Client: The site on this PilZ domain-containing protein from Alphaproteobacteria is mostly strands, mixing nonpolar side chains with arginines and hydroxyl groups. How does a nanobody cover the greasy parts while compensating the polar ones for the water they lose?

The target is: MSDTSDDKRIAPRHRVLKQGRLAFDGGGAVDCMVRNMSDTGARVEVVNPVGLPEAFTLVIPADKFTRRCHAVWSHDKRIGVAFD

The starting nanobody is: QVQLQESGGGLVQAGGSLRLSCTTSGFTISSAVNSWFRQAPGEEREFVGAIARDEQMLEYADSVKGRFTISRDNAKNTFYLQMNSLKTEDTAVYYCAKLRRGRESLSPESMDYWGQGTQVTVSS

The two are predicted to dock like this:
Amino acid sequence: MSDTSDDKRIAPRHRVLKQGRLAFDGGGAVDCMVRNMSDTGARVEVVNPVGLPEAFTLVIPADKFTRRCHAVWSHDKRIGVAFD
Amino acid sequence: QVQLQESGGGLVQAGGSLRLSCTTSGFTISSAVNSWFRQAPGEEREFVGAIARDEQMLEYADSVKGRFTISRDNAKNTFYLQMNSLKTEDTAVYYCAKLRRGRESLSPESMDYWGQGTQVTVSS
């Protein structure tokens, strides 16, 4: 069992405040704060949104959550992502 | 072929409520990021809020959080802006818009289609 997928949702509601990371294909990551999360996506906040790639992996270590995702919008330091 | 048309603007007293509608055609409303903007006289268009495929993942400008709510009715190809606790500072022409496909900022330059606008005037 090498798959870290979670069969249950990390948060049952929209509003969460959880430390996460956006991990990139070429290596590296940036810290983020998960503001809201659902079955299909999340709203995350980063210190510097400039230059982020279109796709990345959301990692929430405390919940052992890992999901591939892509950006669908940005506003200020917030990014809307959809899970792949 | 893509069209967006606002309705529901008007004159309302401060503290009041108003509901705007944006009727769309020529695209699948539920697969797009759809937005509301507003423009006061002498100002640039400013972001008000957006709704994406996930109706539960909404983004609002700080100035309207808690007072404005966006929703969507896919069967009617329409999305809405419910404006409560209106202030004189909310007086503007309100526009609906569709975000370009791909990752884009929620700014006027990132929208590929606009409605014609509807006037909202909030009197004291």

Consultant: We can compare each variant with the running best. Every structure and binding effect here is computed, not measured. Numbering is sequential along each chain, not an antibody scheme.

Client: What does E104->L do in the binder's CDR3?

Consultant: Predicted binding is stronger, and the swap is kept. Glutamate offers a backbone-to-backbone hydrogen bond with target S74. Leucine retains it and also lies against target A71, V72 and W73, a nonpolar patch that probably suits a hydrocarbon better than a charge. The pose shifts and other contacts change, so the gain may not be purely local.

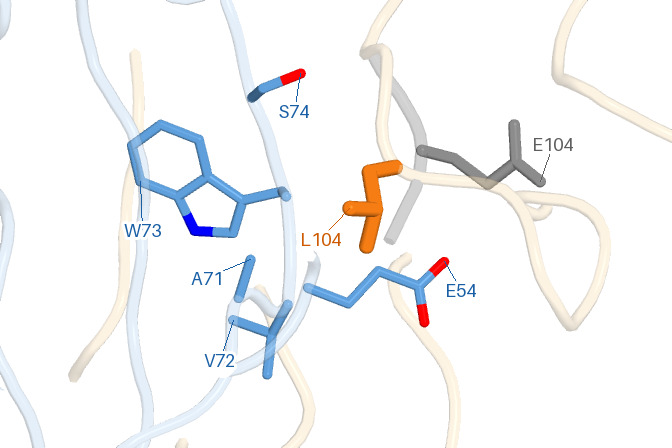
E104->L beside target A71, V72, W73 and S74, with the old side chain gray, the new one orange and target residues blue. Dashes in these pictures mark polar contacts in a single prediction; only those that persist from model to model count as bonds in the text.

Client: And M57->Q with E59->D, in CDR2?

Consultant: Predicted binding is far weaker, so neither stays. Methionine rests against target G41, A42, V72, V81 and A82, and glutamine trades that packing for a hydrogen bond to the V81 backbone. Aspartate keeps glutamate's salt bridges to target R43 and R78 but stops packing against H75. Either loss could matter.

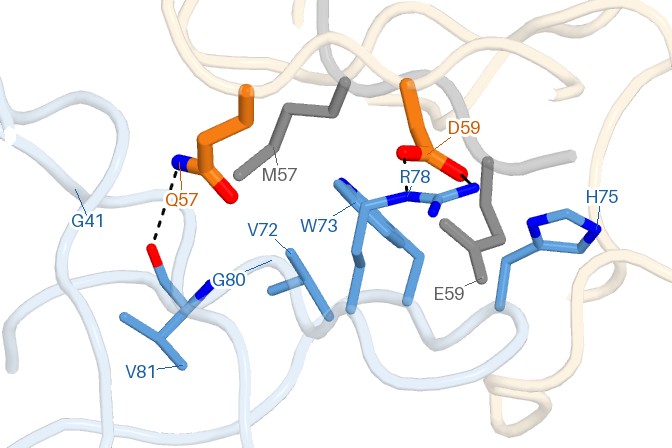
M57->Q and E59->D with target G41, V72, W73, H75, R78 and V81.

Client: What about I29->L in CDR1 with L58->A in CDR2?

Consultant: This step strengthens predicted binding, and both swaps carry forward. Position 29 has no lasting target contact either way, while 58 goes from grazing target R43 and W73 to grazing only R43. Binder D54 regains a hydrogen bond to target S38, but the contacts offer no clear explanation, and neither swap can be credited alone.

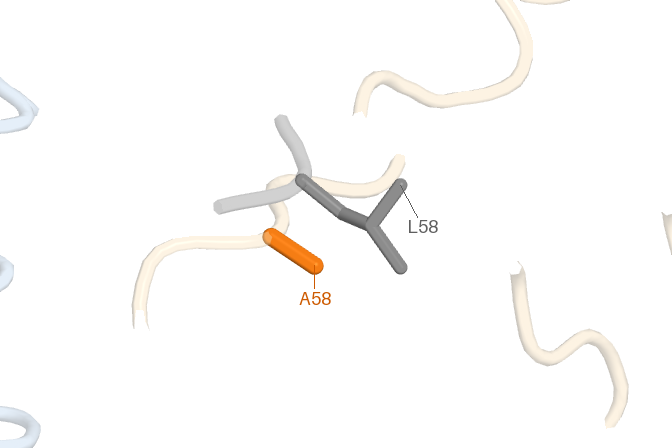
L58->A, with no target residue near enough to be drawn.

Client: Suppose CDR2 takes A52->P and E59->Y.

Consultant: The pair makes predicted binding much weaker and is dropped. Alanine and proline both merely brush target W73. Tyrosine preserves packing and the hydrogen bond to target H75, but being neutral, it forfeits the salt bridges to R43 and R78. That is a plausible cost, though proline may also strain the loop.

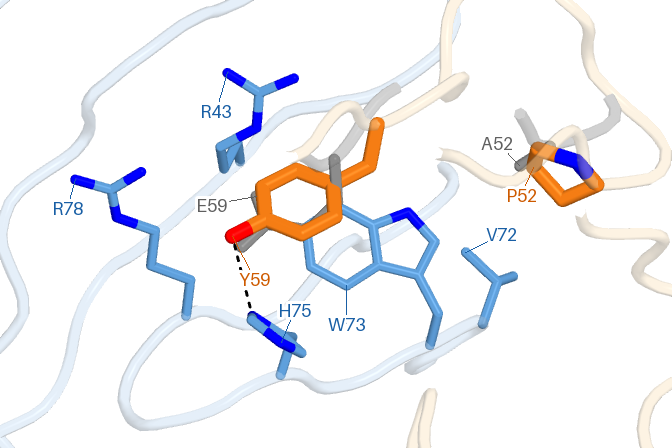
A52->P and E59->Y with target R43, V72, W73, H75 and R78.

Client: How do A58->H and E59->S fare?

Consultant: Far weaker in predicted binding, so the running best stands. The model cannot place this variant reliably, leaving its contacts unknown. Serine lacks the charge and reach that glutamate brings to the target arginines, but histidine's share cannot be separated.

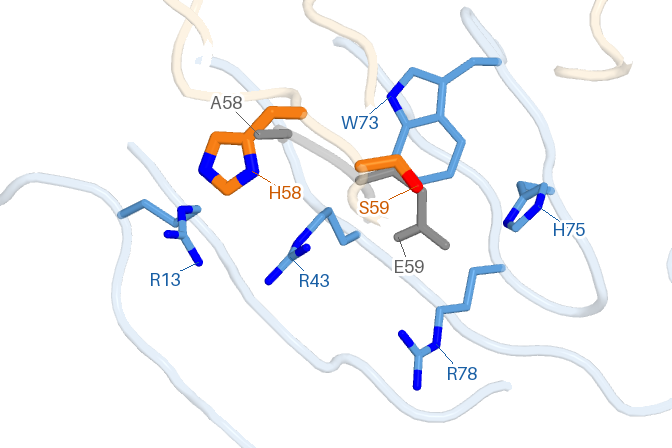
A58->H and E59->S with target R13, R43, W73, H75 and R78.

Client: What happens with M57->I alone?

Consultant: Predicted binding is essentially unchanged, and methionine stays. Both residues touch target G41 and A42 and hydrogen-bond to W73 through their own backbone. Isoleucine exchanges packing against target V81 for W73 and G80, apparently an even trade between similarly sized nonpolar groups.

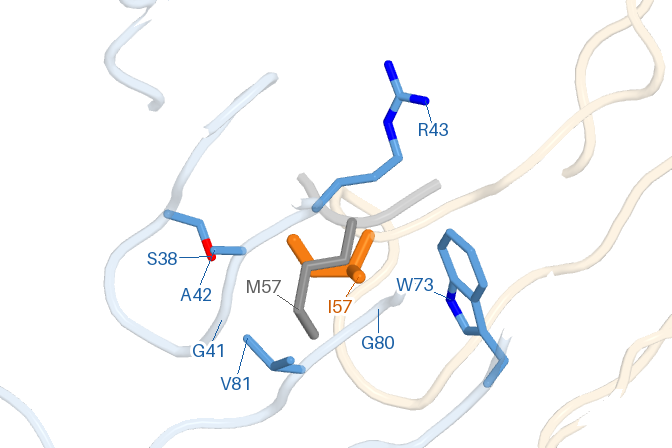
M57->I among target G41, A42, W73, G80 and V81.

Client: And isoleucine two residues along, E59->I?

Consultant: Predicted binding becomes far weaker, so glutamate remains. Isoleucine still lies against target W73, H75 and R78, but the salt bridges and the H75 hydrogen bond vanish. Binder D62 also loses its salt bridge to target R78. This single swap suggests that packing cannot replace an acid beside these arginines.

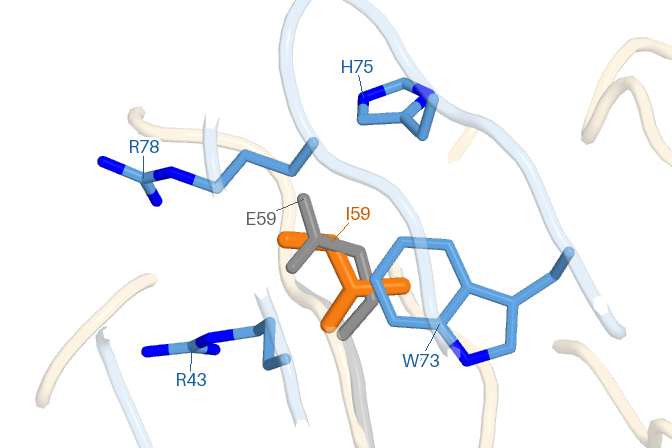
E59->I facing target R43, W73, H75 and R78.

Client: What comes of Q56->A, also in CDR2?

Consultant: Stronger predicted binding, and alanine joins the running best. Glutamine contacts target R13 and S38, whereas alanine nestles against H14, N36, M37 and S38. Binder V33 gains packing against target V72 and W73, and binder R53 bonds to the target T40 backbone. The smaller side chain probably lets the loop seat more closely.

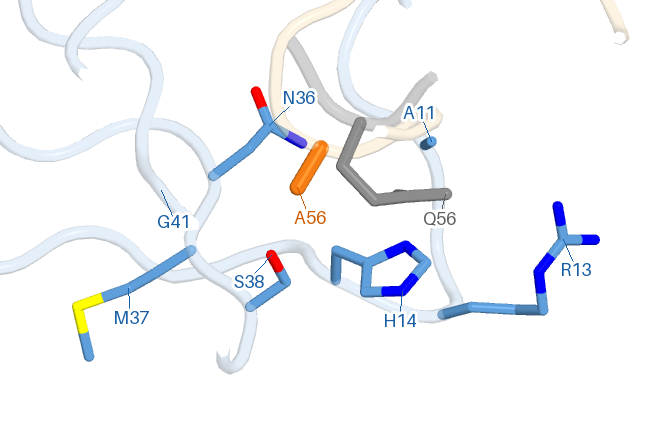
Q56->A near target R13, H14, N36, M37 and S38.

Client: How does L106->I in CDR3 compare?

Consultant: It is predicted to bind more weakly, so leucine stays. The backbone hydrogen bond with target S74 and packing against W73 survive, but contact with H75 goes. Branching nearer the backbone seems less suited to spanning both rings.

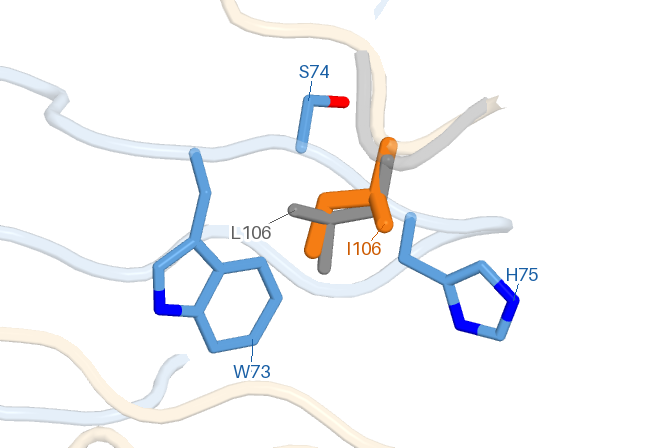
L106->I alongside target W73, S74 and H75.

Client: What about D54->L in CDR2?

Consultant: Predicted binding is much weaker, and the swap is set aside. Aspartate hydrogen-bonds to target S38 and T40, while leucine manages only a bond from its backbone to T40. The pose moves, and binder V33 and R53 lose the contacts they gained with A56. These hydroxyl-bearing target residues appear to need a polar partner.

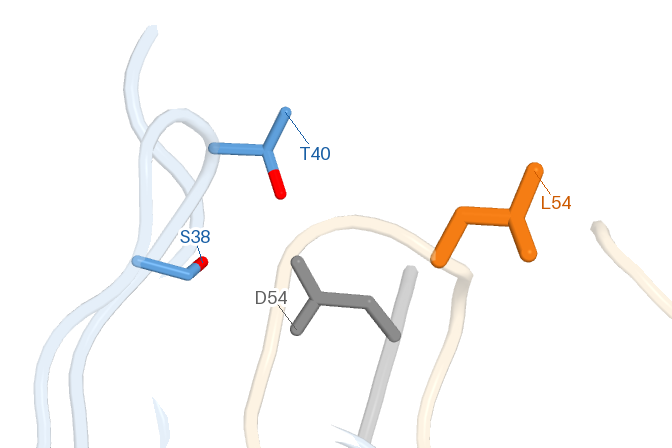
D54->L next to target S38 and T40.

Client: And D54->N at the same position?

Consultant: That weakens predicted binding, though less than leucine does, and aspartate stays. Asparagine keeps the hydrogen bonds to target S38 and T40, but a neutral amide may hold them less firmly than a carboxylate. Binder R53 also stops packing against target T40, and binder D62 approaches the like-charged target D76.

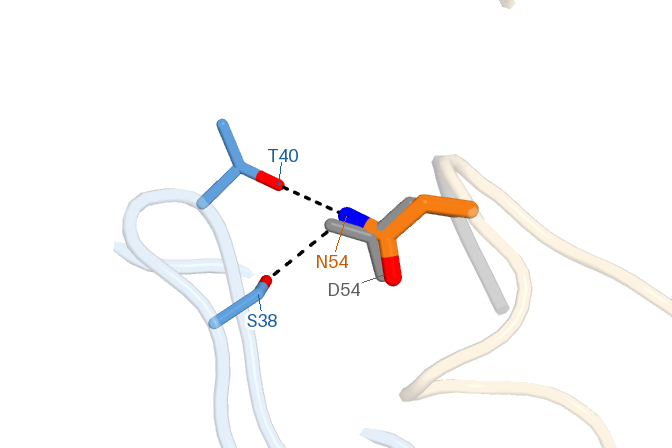
D54->N with target S38 and T40.

Client: What does M57->Y do?

Consultant: It leaves predicted binding far weaker and is not kept. Tyrosine retains methionine's contacts and adds target R43, V72 and G80, while binder R53 loses its bond to the target T40 backbone. Perhaps the rigid ring crowds a space that flexible methionine fits. Touching more residues need not mean fitting better.

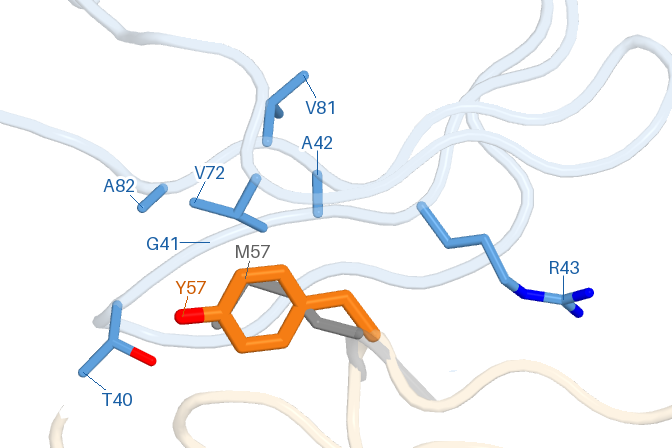
M57->Y among target G41, A42, R43, V72, V81 and A82.

Client: Suppose M57->I is paired with E59->D.

Consultant: Predicted binding is weaker, so the running best holds. Isoleucine lacks methionine's packing against target V81 and A82. Aspartate keeps the salt bridges but again loses packing against target H75. Since M57->I alone makes little difference on an earlier design, the shorter acid is a reasonable suspect, though no step isolates it.

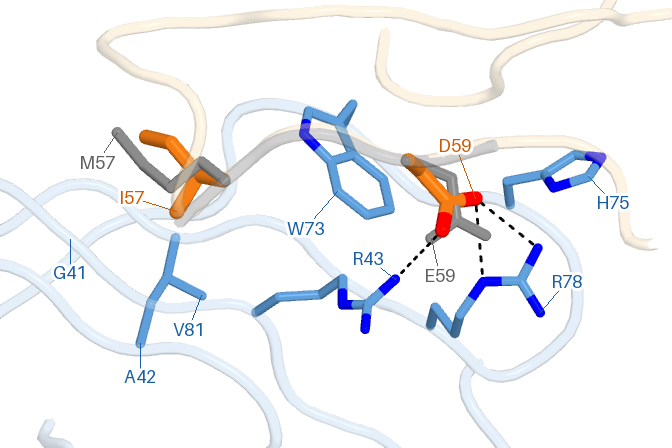
M57->I and E59->D with target G41, A42, R43, H75, R78 and V81.

Client: Back in CDR3, what about L104->A?

Consultant: Alanine gives weaker predicted binding, and leucine is retained. The backbone bond with target S74 and contact with W73 persist, but a methyl group no longer reaches A71 and V72. This supports the idea that covering that patch matters.

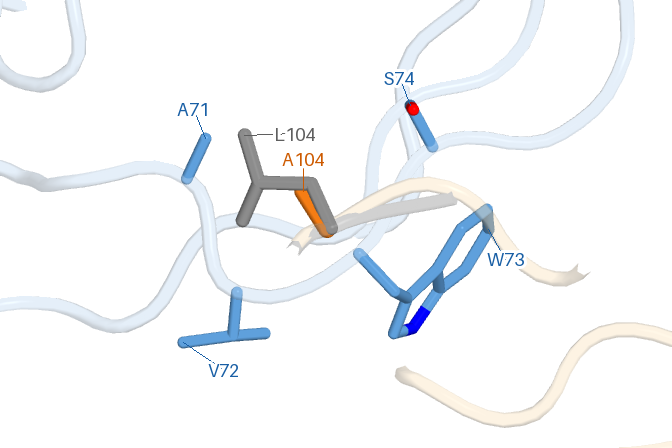
L104->A beside target A71, V72, W73 and S74.

Client: How does E59->W turn out?

Consultant: Predicted binding is far weaker, so it is discarded. No dependable pose emerges from which to read new contacts. Tryptophan removes the charge that pairs with target R43 and R78, and its bulk may be hard to accommodate.

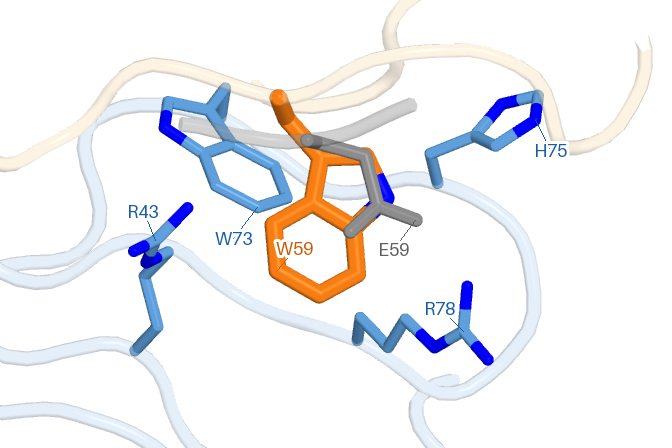
E59->W with target R43, W73, H75 and R78.

Client: And E55->Y with E59->Y, both in CDR2?

Consultant: Together they make predicted binding much weaker, and neither is adopted. Position 55 loses only a glancing touch on target H14. Tyrosine at 59 lies against the target arginines without salt bridges and lacks the H75 hydrogen bond, while binder R53 lets go of target T40. This fits the other swaps at 59, although 55 may contribute.

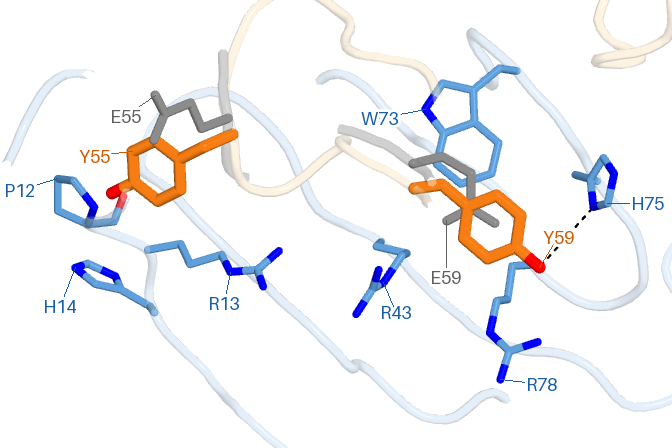
E55->Y and E59->Y with target H14, R43, W73, H75 and R78.

Client: Which design ranks highest overall?

Consultant: The one carrying I29->L, Q56->A, L58->A and E104->L. Its predicted binding is far stronger than the start's, and its interface is modelled with confidence.

Its sequence is: QVQLQESGGGLVQAGGSLRLSCTTSGFTLSSAVNSWFRQAPGEEREFVGAIARDEAMAEYADSVKGRFTISRDNAKNTFYLQMNSLKTEDTAVYYCAKLRRGRLSLSPESMDYWGQGTQVTVSS

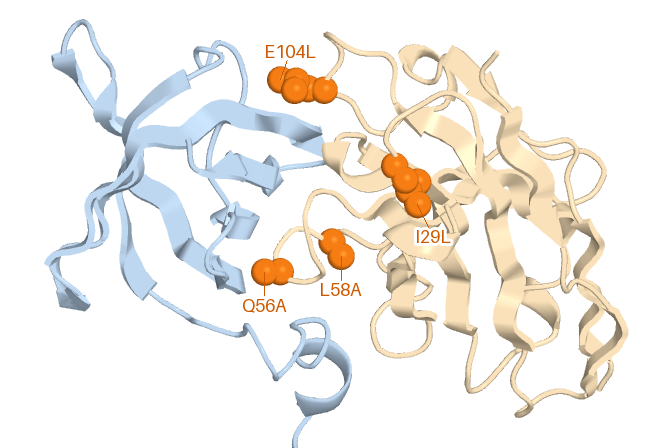
The whole final complex, with the target pale blue, the binder pale orange and side chains that differ from the start as orange spheres.

Client: So what does this target want from a binder?

Consultant: In CDR2, the predictions favor glutamate at 59, reaching target R43, R78 and H75, and aspartate at 54, bonding to target S38 and T40. Between them, they favor a small residue at 56 and a medium nonpolar one at 57, methionine or possibly isoleucine. In CDR3, they favor leucines at 104 and 106, which cover target A71, V72, W73 and H75 while their backbones pair with S74.

They argue against removing either acid's charge, putting tyrosine's bulk at 57, trimming 104 to alanine or moving the branch at 106. Shortening the acid at 59 and making 57 polar also look unfavorable, though that evidence comes only from paired swaps.